# A minibinder against a phosphopantetheine-containing protein

The surface our binder covers is a patchwork of helices and loops, with methionines, leucines and phenylalanines lying among polar and charged groups. It belongs to a phosphopantetheine-containing protein from Bacillota. Nothing here is measured: structures and binding effects alike are computed.

The target sequence: MDSVKIIRNFINENLITFNEDAAFTDEDDIFKLGFVNSLFAMKLLTFIENEFNIKVENEEMELSNFNSVSNIVGFIDRKIKNN

Our starting binder, with 89 residues: MKTLKELERERLERRKAELRQLAQAVEQDLEQIEKHPENYAPNLYSELEKILDLIDRIQKIEEYSDEPEELDRRHDELYDFIEEIFENQ

In silico complex, binder last:
Amino acid sequence: MDSVKIIRNFINENLITFNEDAAFTDEDDIFKLGFVNSLFAMKLLTFIENEFNIKVENEEMELSNFNSVSNIVGFIDRKIKNN
Amino acid sequence: MKTLKELERERLERRKAELRQLAQAVEQDLEQIEKHPENYAPNLYSELEKILDLIDRIQKIEEYSDEPEELDRRHDELYDFIEEIFENQ
């Protein structure tokens, strides 16, 4: 399955829905927009490790790596290629 | 082959890294509440301030202690508290 589609779906499943019509681009910072919260941050790491069979290293656990669809997918692609 | 102590140390180091990332995310939550307080429960800000204080306390303990059972309890209680805070919104 396409990594971008998988990540978009996961974010949509975890949106803080004060507005059900919330829309974001792949480049939007979903934490700064208020679309997700720290509970999502807790879930995301385990999700991507399991879904893509990669390991996020301790030094890589920076919110900036995971704050948009583009950044998350870019991180995943780099981890897969470097395996 | 890794010993039990080596595995415990690796797990603790990962939890330290997870805690640093969590602190960043909670700080972002506080910024969002400040910008749009009408979107959040009235006591959420003060509860998240307690979370940051707990994170700071755990991090200080981690600087001079590596007792795995105690640190695990503190991390688990913190994660349960955050989940409860947001799931009750």
């Amino acid at each position: 399955m396409d990594s971008v589609k998988i990540i978009r779906n996961f974010i949509n499943e975890n949106l803080i829905t004060f507005n059900e019509d919330a829309a974001f681009t792949d480049e939007d910072d979903i934490f700064k927009l208020g679309f997700v919260n720290s509970l999502f941050a807790m879930k995301l790491l385990t999700f991507i490790e399991n879904e893509f069979n990669i390991k996020v290293e301790n030094e890589e656990m920076e919110l900036s790596n995971f704050n948009s669809v583009s950044n998350i997918v870019g991180f995943i692609d780099r981890k897969i290629k470097n395996n | 082959m890794k010993t039990l102590k080596e595995l415990e140390r690796e797990r603790l180091e990962r939890r330290k890294a997870e805690l640093r990332q969590l602190a960043q995310a909670v700080e972002q939550d506080l910024e969002q509440i400040e910008k749009h307080p009408e979107n959040y429960a009235p006591n959420l800000y003060s509860e998240l301030e307690k979370i940051l204080d707990l994170i700071d306390r755990i991090q200080k303990i981690e600087e001079y202690s590596d007792e795995p059972e105690e640190l695990d309890r503190r991390h688990d209680e913190l994660y349960d508290f955050i989940e409860e805070i947001f799931e009750n919104q």

Each variant is compared with its parent, the best design so far. Mutations are always in the binder.

## The binder's third helix

We begin with serine in place of Phe86, and predicted affinity is far lower. The parent's ring rests against target Asn37 and Leu39. The variant cannot be placed reliably on the target, so we can only infer that small, polar serine leaves that surface uncovered.

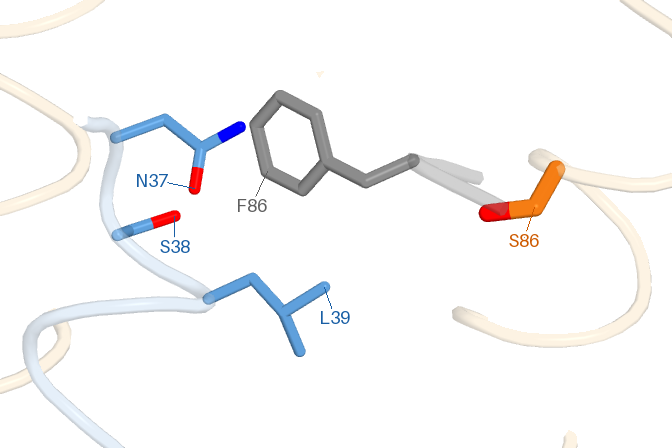
Serine (orange) in place of Phe86 (gray), overlaid on the parent's pose beside target Asn37, Ser38 and Leu39 (blue). Here and below, any dashes link polar atoms that lie close in one sampled model; the discussion ignores those that don't recur across predictions.

Aspartate in place of Glu83 also gives much lower predicted affinity. Glutamate lies against target Leu39 and Met42. Aspartate keeps the charge but is a carbon shorter, so reach may matter, though its position is uncertain.

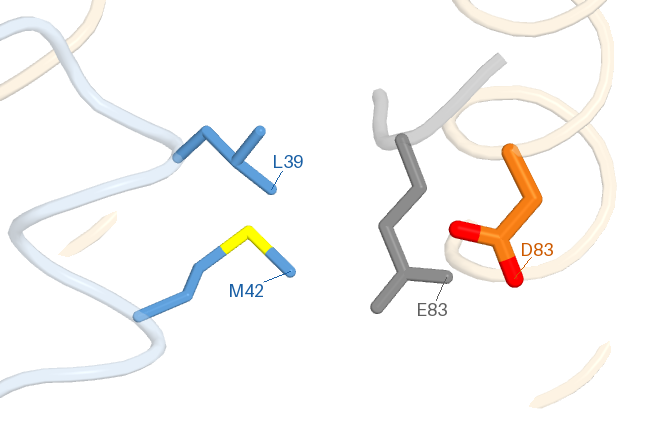
Aspartate in place of Glu83, overlaid near target Leu39 and Met42.

## The first helix and the loop beyond it

With arginine in place of Gln21, predicted affinity falls sharply. Glutamine meets target Met61, in a largely nonpolar neighborhood. A charge may be unwelcome there, but we have no dependable structure to check.

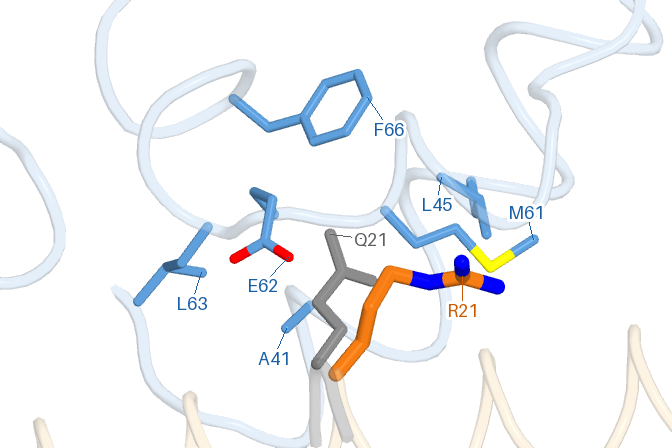
Arginine in place of Gln21, overlaid near target Leu45, Met61 and Leu63.

Next come glutamine in place of Glu13, alanine in place of Arg14 and tyrosine in place of Asn39. Predicted affinity is far lower, with no clear binding arrangement. Alanine cannot reproduce Arg14's salt bridge to target Glu49 or its hydrogen bond to the backbone of target Val56, although the other mutations may contribute.

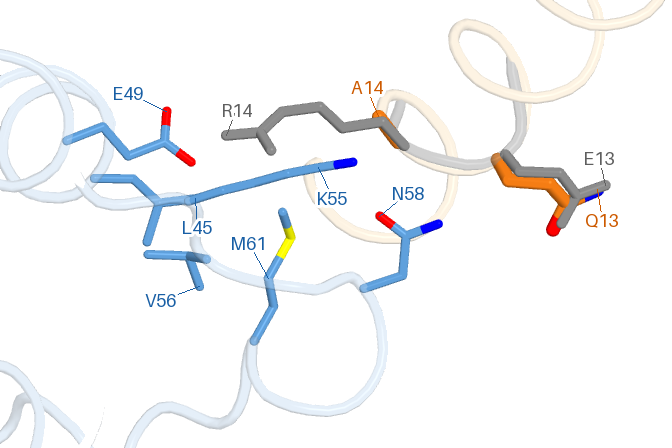
Alanine in place of Arg14 and glutamine in place of Glu13, overlaid near target Glu49, Val56 and Asn58.

Threonine in place of Arg14, asparagine in place of Gln21 and tyrosine in place of Gln32 lower predicted affinity greatly. The same salt bridge is at stake, along with Gln32's hydrogen bond to the backbone of target Lys32. The new contacts are unresolved, and we cannot separate the effects.

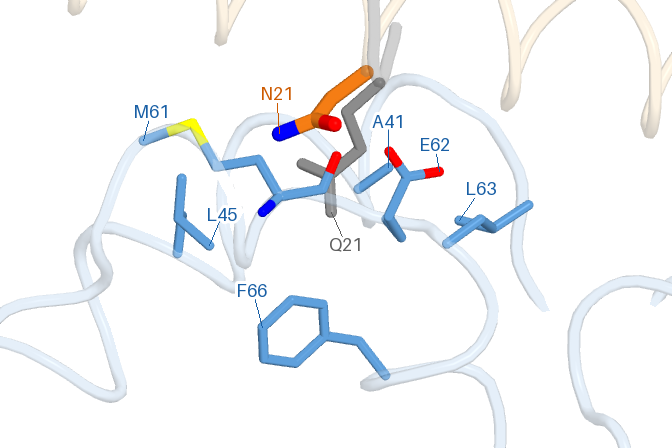
Asparagine in place of Gln21, overlaid near target Met61 and Leu63.

In the loop, valine in place of Tyr40 makes predicted affinity much lower. Tyrosine leans on target Phe18, which a short, branched side chain may fail to reach; the variant's placement is uncertain.

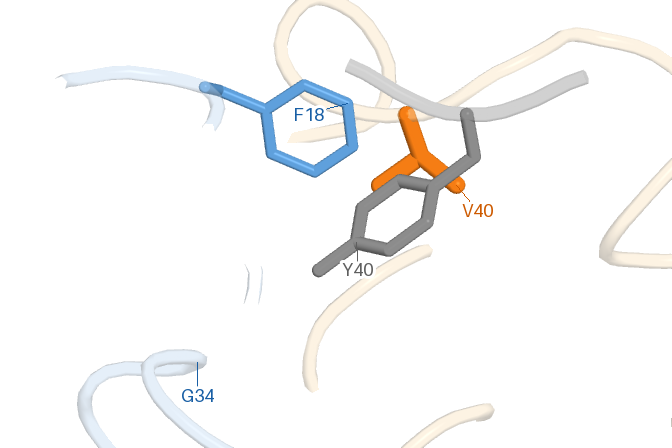
Valine in place of Tyr40, overlaid near target Phe18 and Gly34.

## Around the edges and across target Ser38

Now take isoleucine in place of both Val26 and Leu54, with tyrosine in place of Phe86. Predicted affinity is far lower, and no trustworthy complex emerges. In the parent, Val26 grazes target Ser38 and Leu54 has no consistent target contact. The new hydroxyl might sit poorly near target Leu39, or the isoleucines might disturb the binder's own packing.

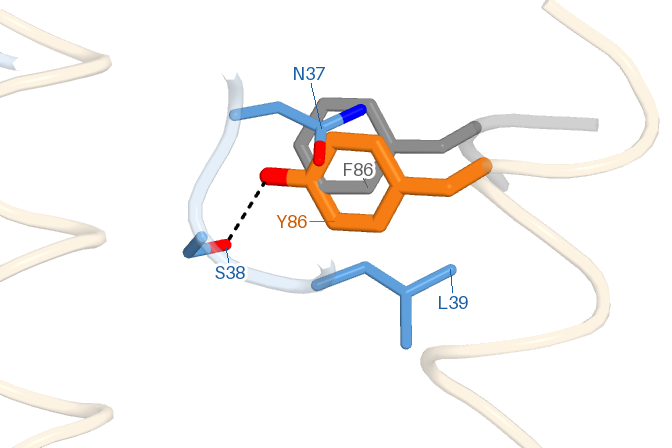
Tyrosine in place of Phe86, with target Asn37, Ser38 and Leu39.

Isoleucine in place of Glu13, on the first helix, sends predicted affinity far lower. Glutamate only brushes target Asn58, and the variant has no settled position, so contacts do not explain this result.

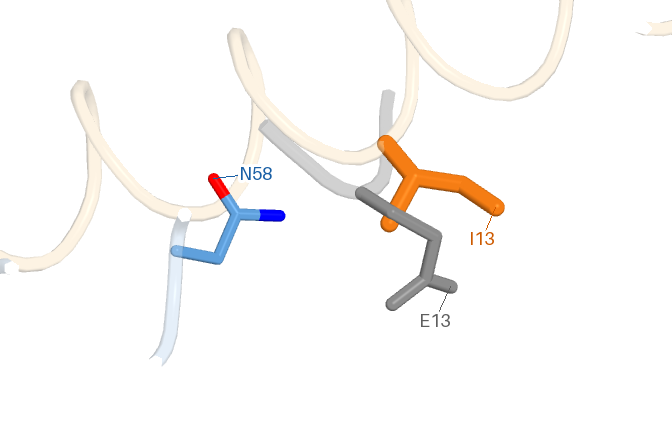
Isoleucine in place of Glu13, with target Asn58.

With glycine in place of Glu13, leucine in place of Arg14 and aspartate in place of Gln21, predicted affinity drops steeply. Lacking a reliable structure, we have several suspects: glycine can loosen a helix, leucine cannot pair with target Glu49, and aspartate brings charge toward target Met61.

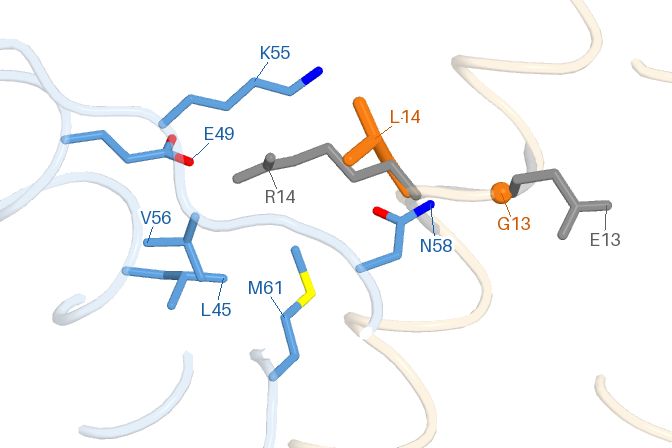
Leucine in place of Arg14 and glycine in place of Glu13, overlaid near target Glu49, Asn58 and Met61.

Phenylalanine in place of Tyr40 leaves predicted affinity about unchanged, and the parent stays. The ring trades target Phe18 for a glancing touch on target Ile16, while binder Gln32 stops packing against target Lys32. Set beside valine, this suggests that an aromatic ring matters more than the hydroxyl or that particular contact.

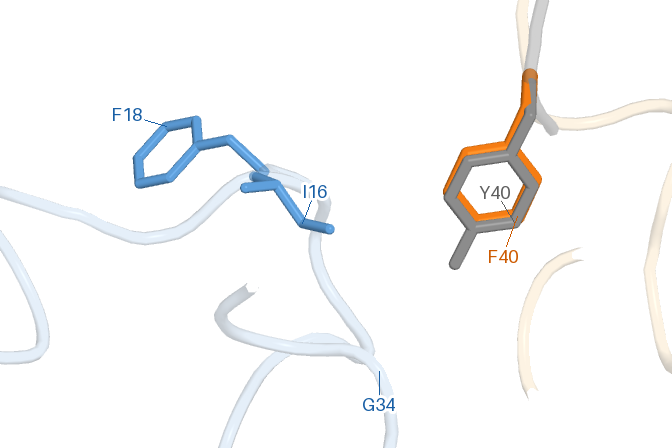
Phenylalanine in place of Tyr40, with target Ile16, Phe18 and Gly34.

Proline in place of Leu22, serine in place of Asp29 and methionine in place of Phe86 yield much lower predicted affinity. In the parent, Leu22 covers target Met42, and Asp29 hydrogen-bonds to both the backbone and side chain of target Ser38. The new geometry is unclear, but proline may distort the first helix and serine may lose those bonds.

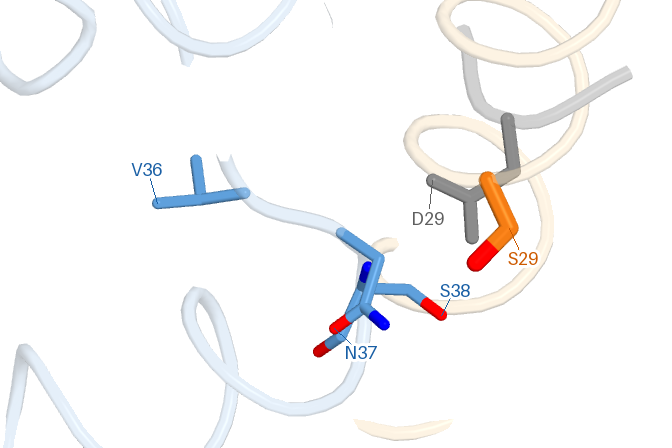
Serine in place of Asp29, overlaid near target Val36, Asn37 and Ser38.

Combine glycine in place of Gln21, serine in place of Asp29 and valine in place of Tyr40, and predicted affinity is again far lower. Contacts with target Met61, Ser38 and Phe18 are all at risk, and no convincing arrangement appears. Since the valine is damaging alone, we learn little about its companions.

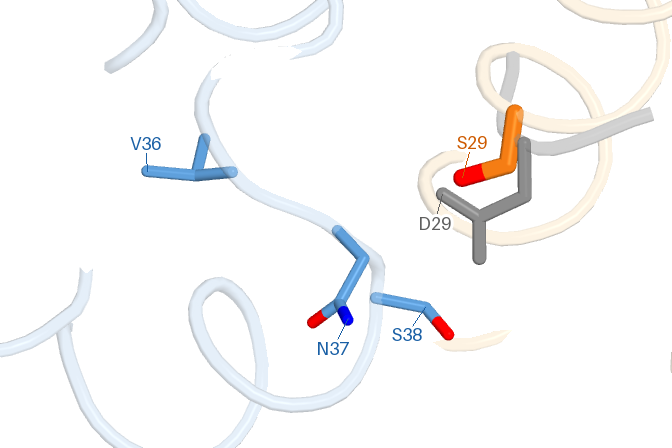
Serine in place of Asp29, overlaid beside target Asn37 and Ser38.

Leucine in place of Asn39 lowers predicted affinity by a wide margin. Asparagine lies against target Phe18, seemingly a suitable partner for leucine, yet the variant cannot be positioned with confidence. Perhaps the loop needs a backbone shape that asparagine adopts more easily.

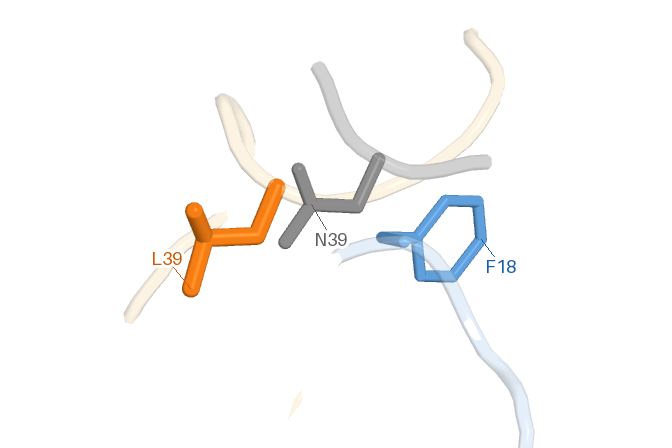
Leucine in place of Asn39, overlaid near target Phe18.

## Along the first helix, from target Phe31 to Met61

With asparagine in place of Gln32, predicted affinity is far higher. Glutamine touches target Lys32 and Gly34 and bonds to the Lys32 backbone; asparagine bonds to the backbone of target Phe31 instead. Binder Gln21 and Ala25 also gain contact with target Leu63, so the shorter amide may let the helix seat better. This variant becomes the parent.

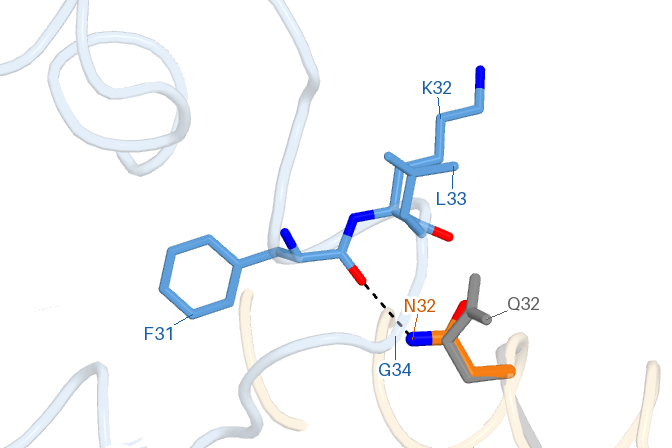
Asparagine in place of Gln32, with target Phe31, Lys32 and Gly34.

Leucine in place of Ala17, valine in place of Gln21 and leucine in place of Asn32 make predicted affinity much lower. Leu17 retains target Asn58 and Met61, while Val21 reaches target Met42 and Leu45 but loses Leu63. Leu32 rests on target Lys32, and the hydrogen bond to target Phe31 is gone. That loss is a plausible cause, though it is not isolated.

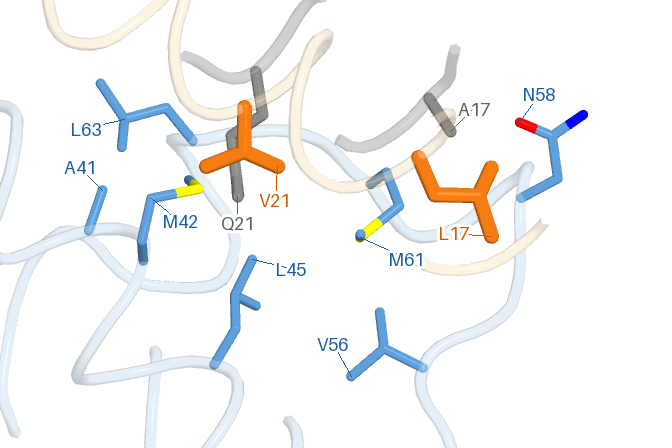
Valine in place of Gln21 and leucine in place of Ala17, with target Met42, Leu45, Asn58 and Met61.

For isoleucine in place of both Glu18 and Glu83, plus serine in place of Val26, predicted affinity is far lower. In the parent, Glu18 contacts target Met61, while the other two only skim the target. With the new complex poorly defined, the contacts offer no clear explanation.

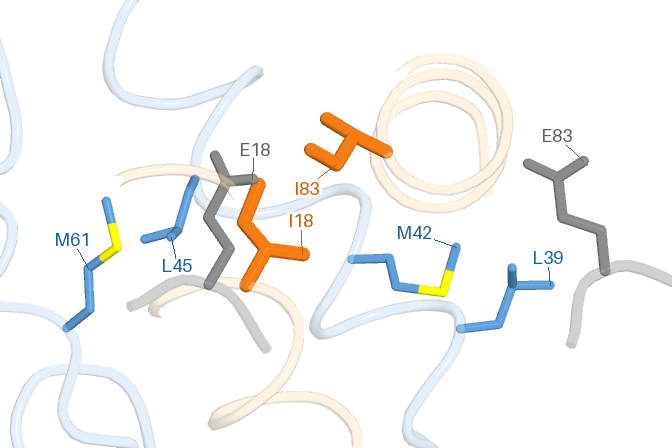
Isoleucine in place of Glu18 and of Glu83, overlaid near target Leu39, Met42 and Met61.

Phenylalanine in place of both Gln21 and Leu22, with methionine in place of Phe86, leaves predicted affinity essentially level. Phe21 keeps target Met61 and Leu63 and adds Ala41, Leu45, Glu62 and Phe66. Phe22 meets target Ser38 and Met42, and Met86 retains target Asn37 and Leu39. However, binder Ala17, Ala25 and Ile82 lose contacts, so gains and losses may cancel. We keep the parent.

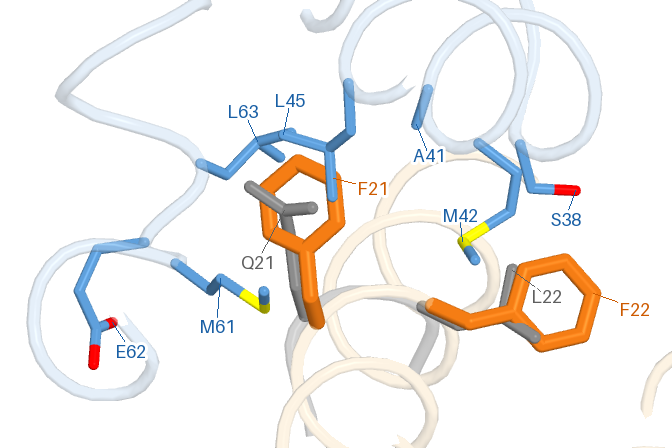
Phenylalanine in place of Gln21 and of Leu22, with target Ser38, Met42, Leu45 and Met61.

Glutamine in place of Glu18, phenylalanine in place of Gln21 and leucine in place of Ile82 give higher predicted affinity. Gln18 stays against target Met61, while Leu82 gives up target Met42 and only grazes Ser38 and Leu39. Phe21 fills the same hydrophobic pocket as before, now touching target Met42 too. Binder Arg14 gains a hydrogen bond to target Asn58, though it also nears the like charge of target Lys55. Burying the ring is an attractive explanation, but the mutations arrive together, and all three carry forward.

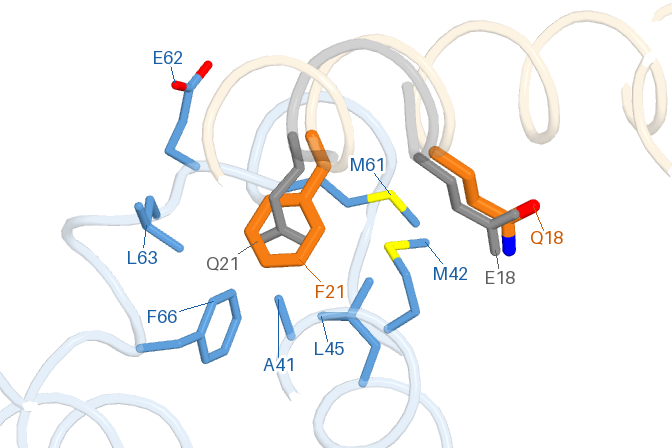
Phenylalanine in place of Gln21 and glutamine in place of Glu18, with target Met42, Leu45, Met61 and Phe66.

With lysine in place of Phe21, predicted affinity is much lower, so the parent stands. Lysine hydrogen-bonds to the backbone of target Ala41, but of the ring's packing partners it keeps only Met61. Elsewhere, binder Arg14 loses target Asn58, and binder Tyr40 loses target Phe18. The new bond apparently cannot repay the lost packing and the cost of a charge in nonpolar surroundings.

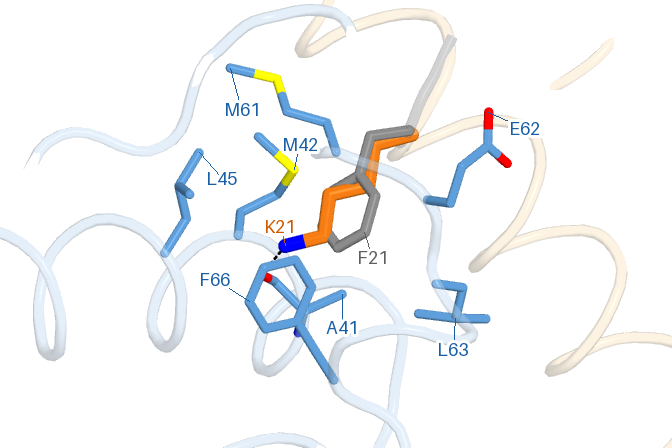
Lysine in place of Phe21, with target Ala41, Leu45, Met61 and Phe66.

## The whole interface

The best design carries glutamine in place of Glu18, phenylalanine in place of Gln21, asparagine in place of Gln32 and leucine in place of Ile82. Its predicted affinity is far higher than the starting binder's, and its interface is modelled with confidence.

Its sequence: MKTLKELERERLERRKAQLRFLAQAVEQDLENIEKHPENYAPNLYSELEKILDLIDRIQKIEEYSDEPEELDRRHDELYDFLEEIFENQ

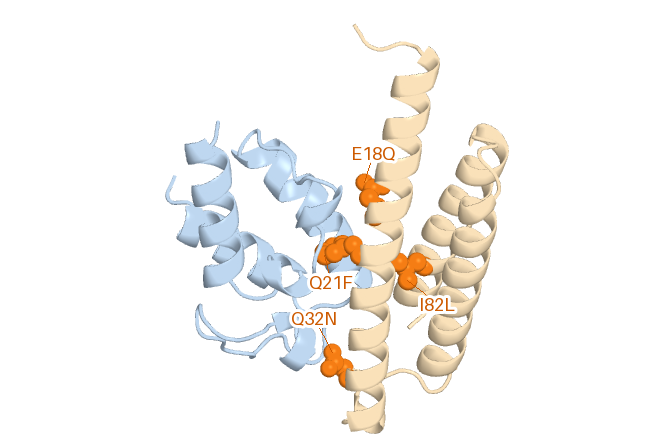
The final complex, with the target pale blue, the binder pale orange and the mutated side chains as orange spheres.

So what does this target want? On the binder's first helix, the predictions favor a short amide at position 32, bonding to the backbone of target Phe31; this is the clearest individual gain. They also favor an aromatic ring at 21, among target Leu45, Met61, Leu63 and Phe66, although its advantage over glutamine is never isolated. Polar contacts surround that ring: binder Arg14 pairs with target Glu49, binder Arg20 and Gln24 engage target Glu62, and binder Asp29 holds target Ser38. None of those four binder residues is tested alone.

Elsewhere on the binder, the predictions favor keeping glutamate at 13, asparagine at 39 and an aromatic at 40, with glutamate at 83 and a large hydrophobic side chain at 86 over target Leu39. They argue against positive charge at 21, against trimming 40, 83 or 86 to a short side chain, and against assuming that a greasier residue will help merely because the target offers a nonpolar neighbor.